The target is a bacterial nucleotidyltransferase family protein.

Target sequence: MRNEADVLALIAADPWMMAVLETARSAGLPDCWLGAGFVRRKVWDHLHGFNQATPLEDVDLLYFQPGDIGQDSERAIEAGLRSAMPEVPWSVKNQARMHLRNGDQPYTNTIDAMRYWLETPTCVAARLAEDGRLELAAPYGIDDLLHMIVRPTPAGQRRAGAYRKRLEGKNWLRQWPWTQAIWPRNG

Starting minibinder sequence: NKKGGISSMKVSKEFKQMIKEFEQEDISDEDKIEELEDMIEGAESRGKKANTKALKKLLEKIKRKQQ

This is the structural model for those sequences.
């Protein structure tokens, strides 16, 4: 596995991931992506040669609607998704409000919001375009993902304590033993 | 006028609404504490002192409920 085309081919060959992507597309949300662990888990399972999918605690649906930042809208969207695919642990978050929780300035779109996440292999998202084309977005590229390196983003370096807490809580070396963590400088 | 916006600024309406909606989330108090600690760290890392203070008040409220 060497590039984005290989990642997209891996996703396209997974009927469950493609069903999730189609369900997300059918919701008709602006700037909508499936991110975080959705792509990362599939790539790392493949690179480890696992025959069984590592469970996802959440399937993160990310969209960008600055005109409607209320969480009631997110809950209504989630209910619709669960009606279509009840077994999927949907987590719907409007990225236009997440700067409030993260202590950032307002974001300009979904992929911009991902730039402020803490570790590079999580900053990867996929979507199914209207014409059926599968797309990948990665504001820091996919090299760390493909090399199984967990590296702090600029936000992760600034928020070194949160980065450490997240990596310790995720226990990724237990799930994916070939991953390597890069620890931020003291701070 | 003053440049000390962080310590003298009030919490925005949007931030107050976020706090209200977060408190009403149907997740455990342990999970709320964990998320609040993350929100506090984020606000501190960006120097948002008024937001930090509001988040710490909510954190204290939830921790007292557990006693």
């Amino acid at each position: 596995m060497r590039n984005e085309a290989d990642v997209l081919a891996l996703i396209a060959a997974d009927p469950w991931m493609m069903a999730v992507l189609e369900t997300a597309r059918s919701a008709g949300l602006p700037d909508c992506w499936l991110g975080a662990g959705f792509v990362r888990r599939k790539v790392w399972d493949h690179l480890h040669g696992f025959n069984q999918a590592t469970p996802l605690e959440d399937v993160d649906l990310l969209y960008f609607q600055p005109g409607d930042i209320g969480q009631d809208s997110e809950r209504a969207i989630e209910a619709g998704l669960r009606s279509a695919m009840p077994e999927v642990p949907w987590s719907v978050k409007n990225q236009a409000r997440m700067h409030l929780r993260n202590g950032d300035q307002p974001y300009t779109n979904t992929i911009d919001a991902m730039r402020y996440w803490l570790e590079t292999p999580t900053c990867v998202a996929a979507r199914l375009a209207e014409d059926g084309r599968l797309e990948l977005a990665a504001p820091y590229g996919i090299d760390d993902l493909l090399h199984m390196i967990v590296r702090p983003t600029p936000a992760g370096q600034r928020r070194a304590g949160a980065y450490r807490k997240r990596l310790e809580g995720k226990n990724w070396l237990r799930q994916w033993p070939w991953t390597q963590a890069i620890w931020p400088r003291n701070g | 006028n003053k440049k000390g916006g962080i310590s003298s600024m009030k919490v925005s309406k949007e931030f107050k609404q976020m706090i209200k909606e977060f408190e009403q989330e149907d997740i455990s108090d342990e999970d709320k504490i964990e998320e609040l600690e993350d929100m506090i760290e984020g606000a501190e890392s960006r120097g948002k002192k008024a937001n930090t203070k509001a988040l710490k008040k909510l954190l204290e409220k939830i921790k007292r409920k557990q006693q």

Every structure and binding effect described here was computed, and none was measured.

The first mutant had tyrosine in place of the binder's Phe15, and predicted affinity stayed about level. Phenylalanine, in the first helix, had rested against the target's Leu100. Tyrosine only grazed that leucine, while elsewhere the binder's Arg46 gained a contact with the target's Asp104. The added hydroxyl brought no evident benefit, and the starting design was kept.

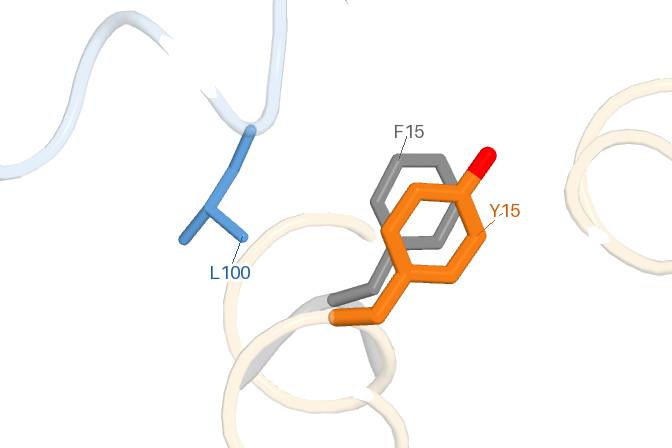
Tyrosine in place of binder Phe15 beside target Leu100, with the old side chain gray, the new one orange and the target blue. In every panel, a dashed line is a polar contact in that particular model; a bond that most other predictions lack is treated as absent in the text.

With serine in place of Arg46, in the binder's second helix, predicted affinity rose. The arginine had lain against the target's Arg158, bringing positive charges together. Serine instead made a hydrogen bond to the backbone of the target's Gly103. Relief of repulsion, the new bond or both may have helped in this setting. The mutant became the best design so far.

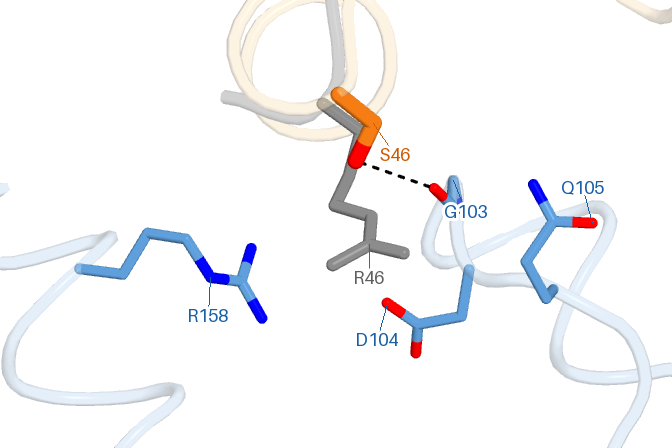
Serine in place of binder Arg46, with target Gly103, Asp104, Gln105 and Arg158.

Aspartate in place of Glu41, on the same binder helix, was predicted to be advantageous. Glutamate had both leaned on the target's Arg159 and formed a salt bridge with it. Aspartate, shorter by a methylene group, kept just the salt bridge. Meanwhile the binder's Asp38 switched its own salt bridge from the target's Lys165 to Arg159. The shorter acid may have let both carboxylates gather around that arginine. This swap was carried forward with Ser46.

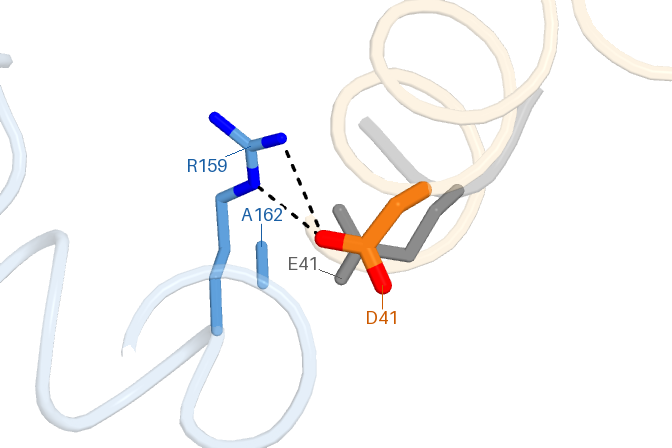
Aspartate in place of binder Glu41, with target Arg159 and Ala162.

A mutant with serine in place of the binder's Glu21 underperformed in silico. From the first helix, glutamate had reached the target's Gln71, lying against it and hydrogen bonding to its backbone. Serine hardly made contact. Although it can also form hydrogen bonds, it was probably too short to bridge this gap, so Glu21 stayed.

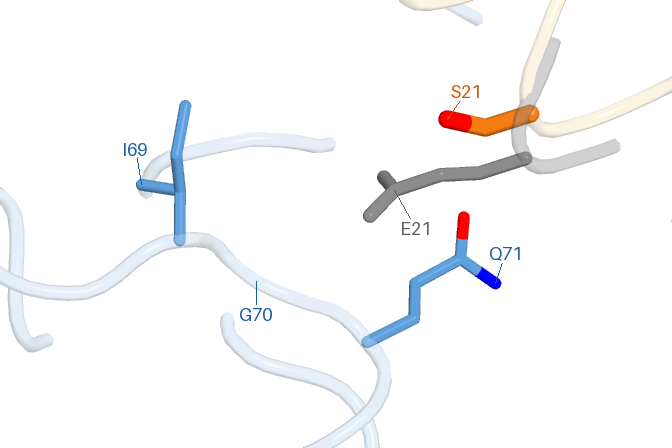
Serine in place of binder Glu21, with target Ile69, Gly70 and Gln71.

Putting arginine back in place of the binder's Ser46 left predicted affinity essentially unchanged. Serine's bond to the target's Gly103 gave way to a salt bridge with Asp104, and the arginine again sat against the like-charged Arg158. The binder's Ser45 also met Arg158, and its Lys48 gained hydrogen bonds to the backbone of Gly103 and Asp104. These additions may have offset the repulsion. Serine's earlier advantage thus seemed to depend on its surroundings, which now included Asp41. The best design so far retained Ser46.

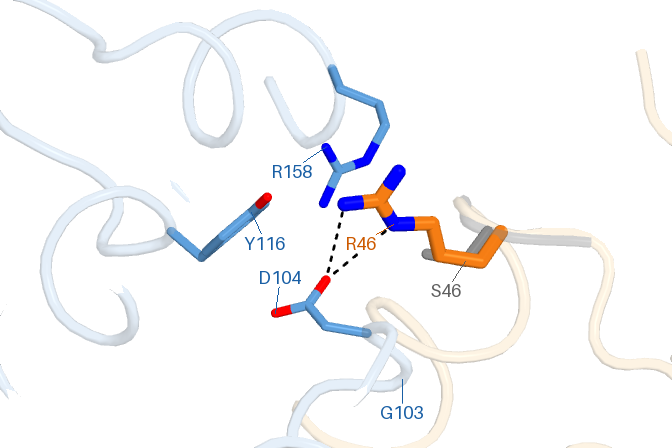
Arginine in place of binder Ser46, with target Gly103, Asp104, Tyr116 and Arg158.

Isoleucine in place of Phe22, in the binder's first helix, was expected to reduce affinity. The phenylalanine had lain against the target's Arg101, whereas isoleucine held no lasting contact with the target. An aromatic face suits arginine's long chain and flat, charged tip, and a smaller, branched hydrocarbon apparently could not substitute. The swap was dropped.

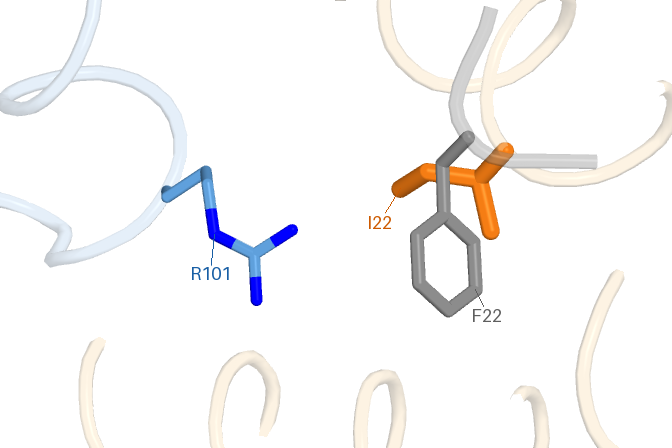
Isoleucine in place of binder Phe22, with target Arg101.

The next mutant carried aspartate in place of the binder's Glu14, a swap predicted to be tolerated, with no clear gain. In the best design so far, this first-helix glutamate touched the target's Ile69 and Leu100, and aspartate touched the same residues. Neither partner is charged, and these contacts seemed indifferent to a small change in length. Glu14 remained.

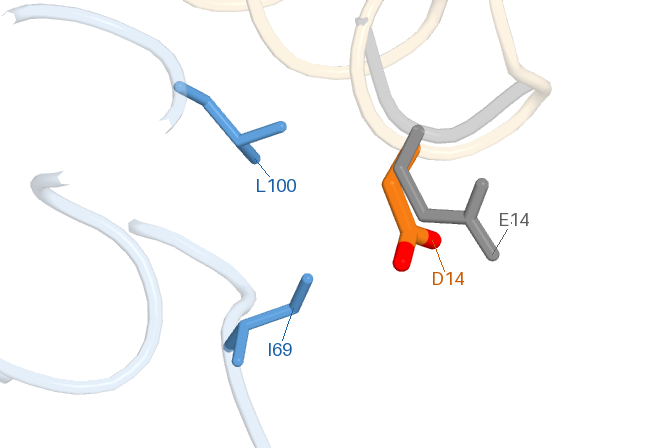
Aspartate in place of binder Glu14, with target Ile69 and Leu100.

With glutamate in place of the binder's Phe22, predicted affinity fell sharply. An acid might seem a natural partner for the target's Arg101, which the ring had contacted, but the complex could no longer be modelled reliably, so no new contacts could be read. Together with the isoleucine result, this suggested that the position needed the ring's broad surface, perhaps also to support the binder's fold. Phe22 was kept.

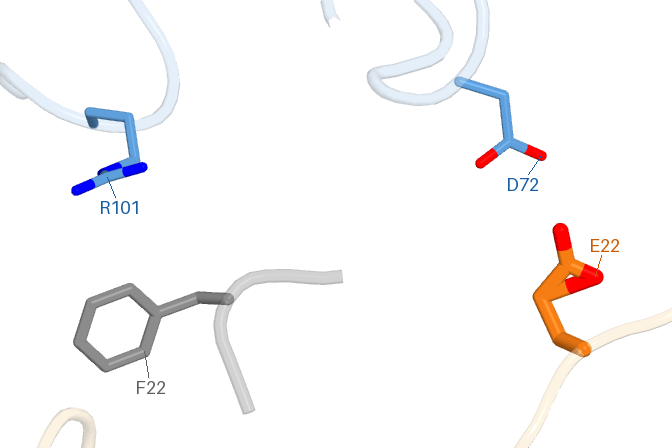
Glutamate in place of binder Phe22, laid onto the earlier design's pose, with target Asp72 and Arg101.

Glutamate in place of the binder's Phe15 came out far behind in the prediction. The contacts did not explain this, since phenylalanine by now only brushed the target's Leu100 and glutamate did the same. One possibility is that this side chain helps form the binder's hydrophobic core, which could accept tyrosine but would be upset by a charge. The swap was discarded.

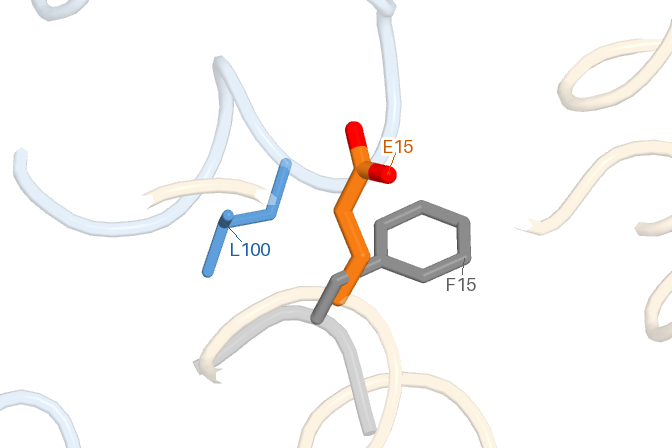
Glutamate in place of binder Phe15, with target Leu100.

Leucine in place of Glu25, in the loop between the binder's helices, was predicted to be severely damaging. Glutamate had made a hydrogen bond to the target's Gln71 and a salt bridge with its Arg101. Leucine can form neither with its side chain, and the mutant had no dependable placement on the target. The acid probably served as an anchor linking these parts of the site, and it was retained.

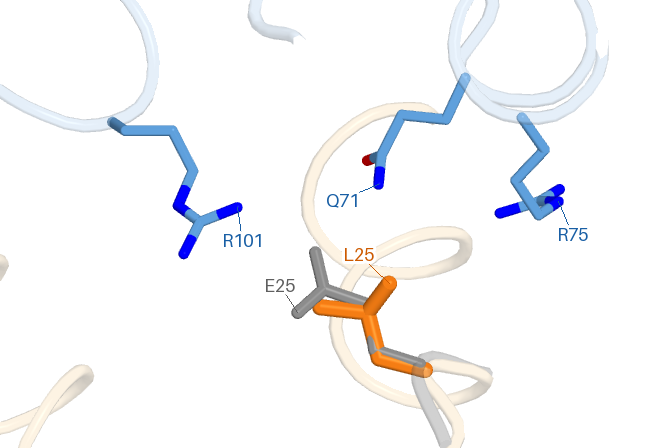
Leucine in place of binder Glu25, laid onto the earlier design's pose, with target Gln71, Arg75 and Arg101.

A mutant with histidine in place of Ala43, in the binder's second helix, outperformed the best design so far in silico. Alanine had scarcely reached the target's Asn102 and Gly103. Histidine settled against Gly103 and formed hydrogen bonds with the backbone of Leu100, Arg101 and Gly103. Where a target helix gives way to a loop, backbone groups are often left exposed, and the polar ring seemed well sized to meet them. His43 was carried forward alongside Asp41 and Ser46.

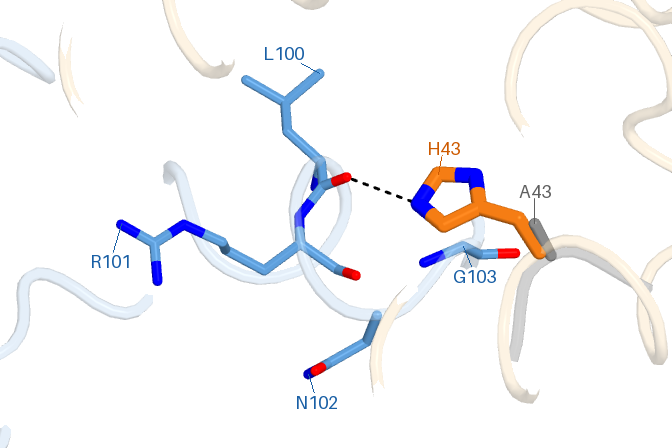
Histidine in place of binder Ala43, with target Leu100, Arg101, Asn102 and Gly103.

Predicted affinity fell with isoleucine in place of Met18, in the binder's first helix. Both side chains contacted the target's Leu100 and Arg101, and the binder's Glu21 even gained a salt bridge with the target's Arg97, so the contacts alone did not account for the loss. Isoleucine branches close to the backbone and may have fitted less comfortably than flexible methionine. Met18 stayed.

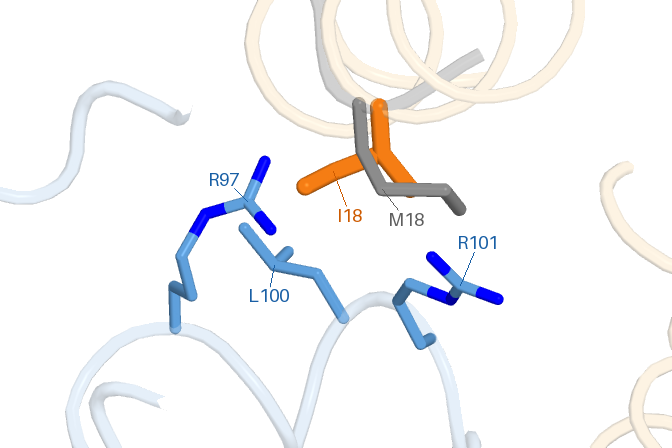
Isoleucine in place of binder Met18, with target Arg97, Leu100 and Arg101.

Arginine in place of the binder's Lys2 made little difference to predicted affinity. The position lay in the loop at the start of the chain, where neither residue engaged the target consistently. Exchanging positive side chains away from the interface offered nothing apparent, and the swap was not adopted.

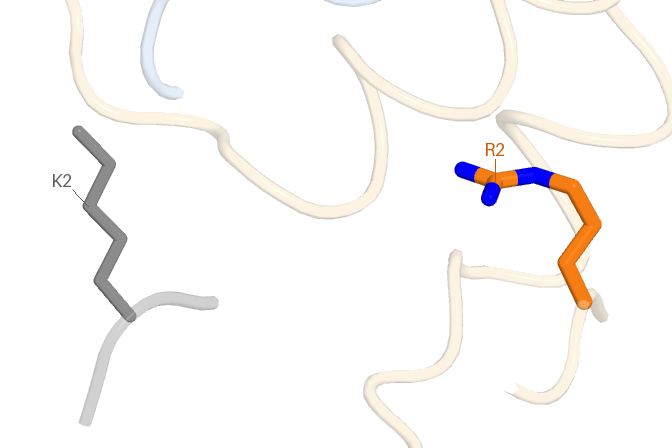
Arginine in place of binder Lys2, with the old binder laid onto the new pose and no target residue close enough to draw.

Glutamate in place of the binder's Met18 came out roughly even in the prediction. It preserved methionine's contacts with the target's Leu100 and Arg101 and added salt bridges to Arg97 and Arg101. The cost of drawing a charge out of water may have cancelled the benefit of those bridges. Like methionine and unlike isoleucine, glutamate is unbranched near the backbone, which suggested that shape mattered more here than hydrophobicity. The best design so far kept methionine.

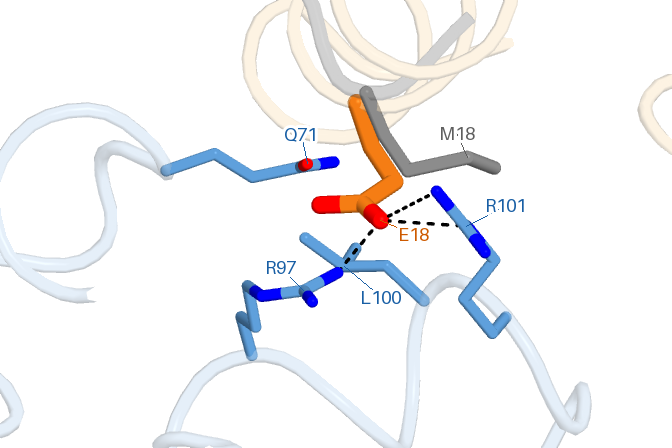
Glutamate in place of binder Met18, with target Gln71, Arg97, Leu100 and Arg101.

Asparagine in place of the binder's His43 was expected to reduce affinity. It still touched the target's Gly103 and bonded to the backbone of Arg101, but histidine's bonds to Leu100 and Gly103 were gone. The binder's Phe22 also lost its contact with Arg101. Polarity alone was apparently insufficient, and the ring's reach and geometry probably mattered too. His43 was retained.

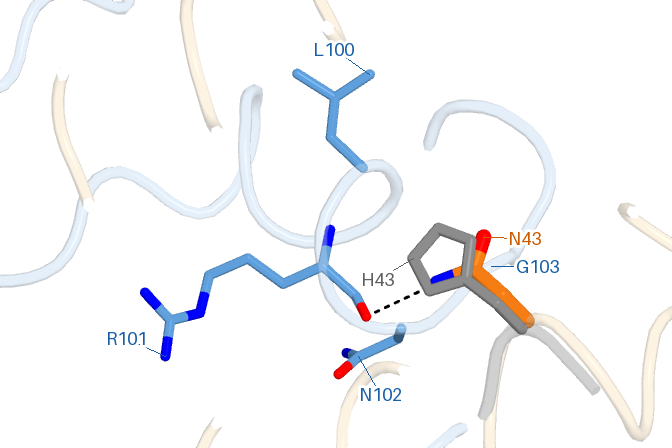
Asparagine in place of binder His43, with target Leu100, Arg101, Asn102 and Gly103.

Isoleucine in place of the binder's Phe15 was predicted to be tolerated, with no real improvement. It sat more closely against the target's Leu100 than phenylalanine had, while the binder's Lys48 lost contact with the target's Gly103. With tyrosine also accepted and glutamate heavily penalized, the position seemed to need an uncharged, largely hydrophobic side chain, aromatic or otherwise. Phe15 stayed.

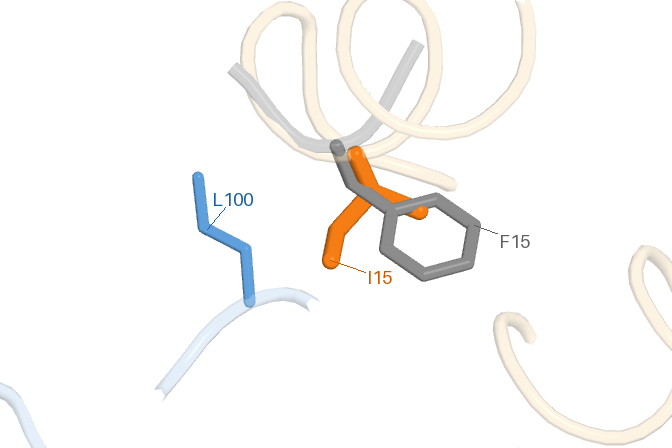
Isoleucine in place of binder Phe15, with target Leu100.

The best design overall combined aspartate in place of Glu41, histidine in place of Ala43 and serine in place of Arg46, all in the binder's second helix. It came out far ahead of the starting design in the prediction, and its interface was modelled with confidence.

Final sequence: NKKGGISSMKVSKEFKQMIKEFEQEDISDEDKIEELEDMIDGHESSGKKANTKALKKLLEKIKRKQQ

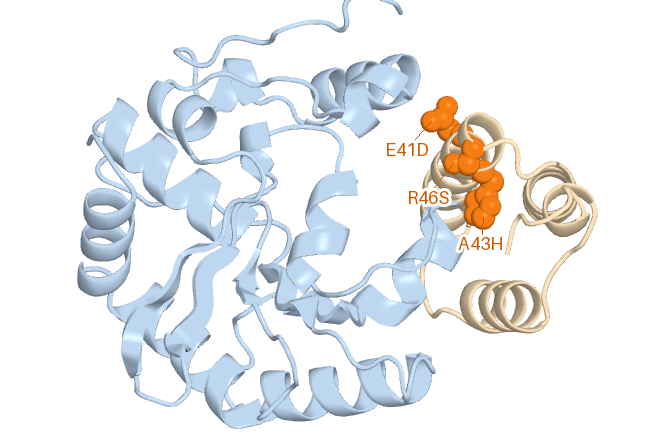
The whole final complex, with the target pale blue, the binder pale orange and the side chains that differ from the start shown as orange spheres.

For this target, the predictions favored a binder that surrounded Arg101 with both nonpolar surface and negative charge. The binder's Met18, Phe22 and Met39 lay against that arginine, while Glu25 and Glu35 formed salt bridges with it, although Glu35 and Met39 were never varied. Position 22 did best with its aromatic ring, position 25 with its acid, and position 18 with a flexible chain such as methionine or glutamate. At binder position 21, glutamate's reach to the target's Gln71 was preferred.

Along the binder's second helix, the predictions favored histidine at 43, bonding to the target backbone at Leu100, Arg101 and Gly103, and a short acid at 41, joining Asp38 at the target's Arg159. Serine at 46 suited the target's Gly103, though arginine did about as well once Asp41 was present. Binder positions 2 and 14 accepted conservative swaps.

The predictions argued most strongly against glutamate at binder positions 15 or 22 and leucine at 25. They also disfavored isoleucine at 18 or 22, serine at 21, and side chains smaller than histidine at 43.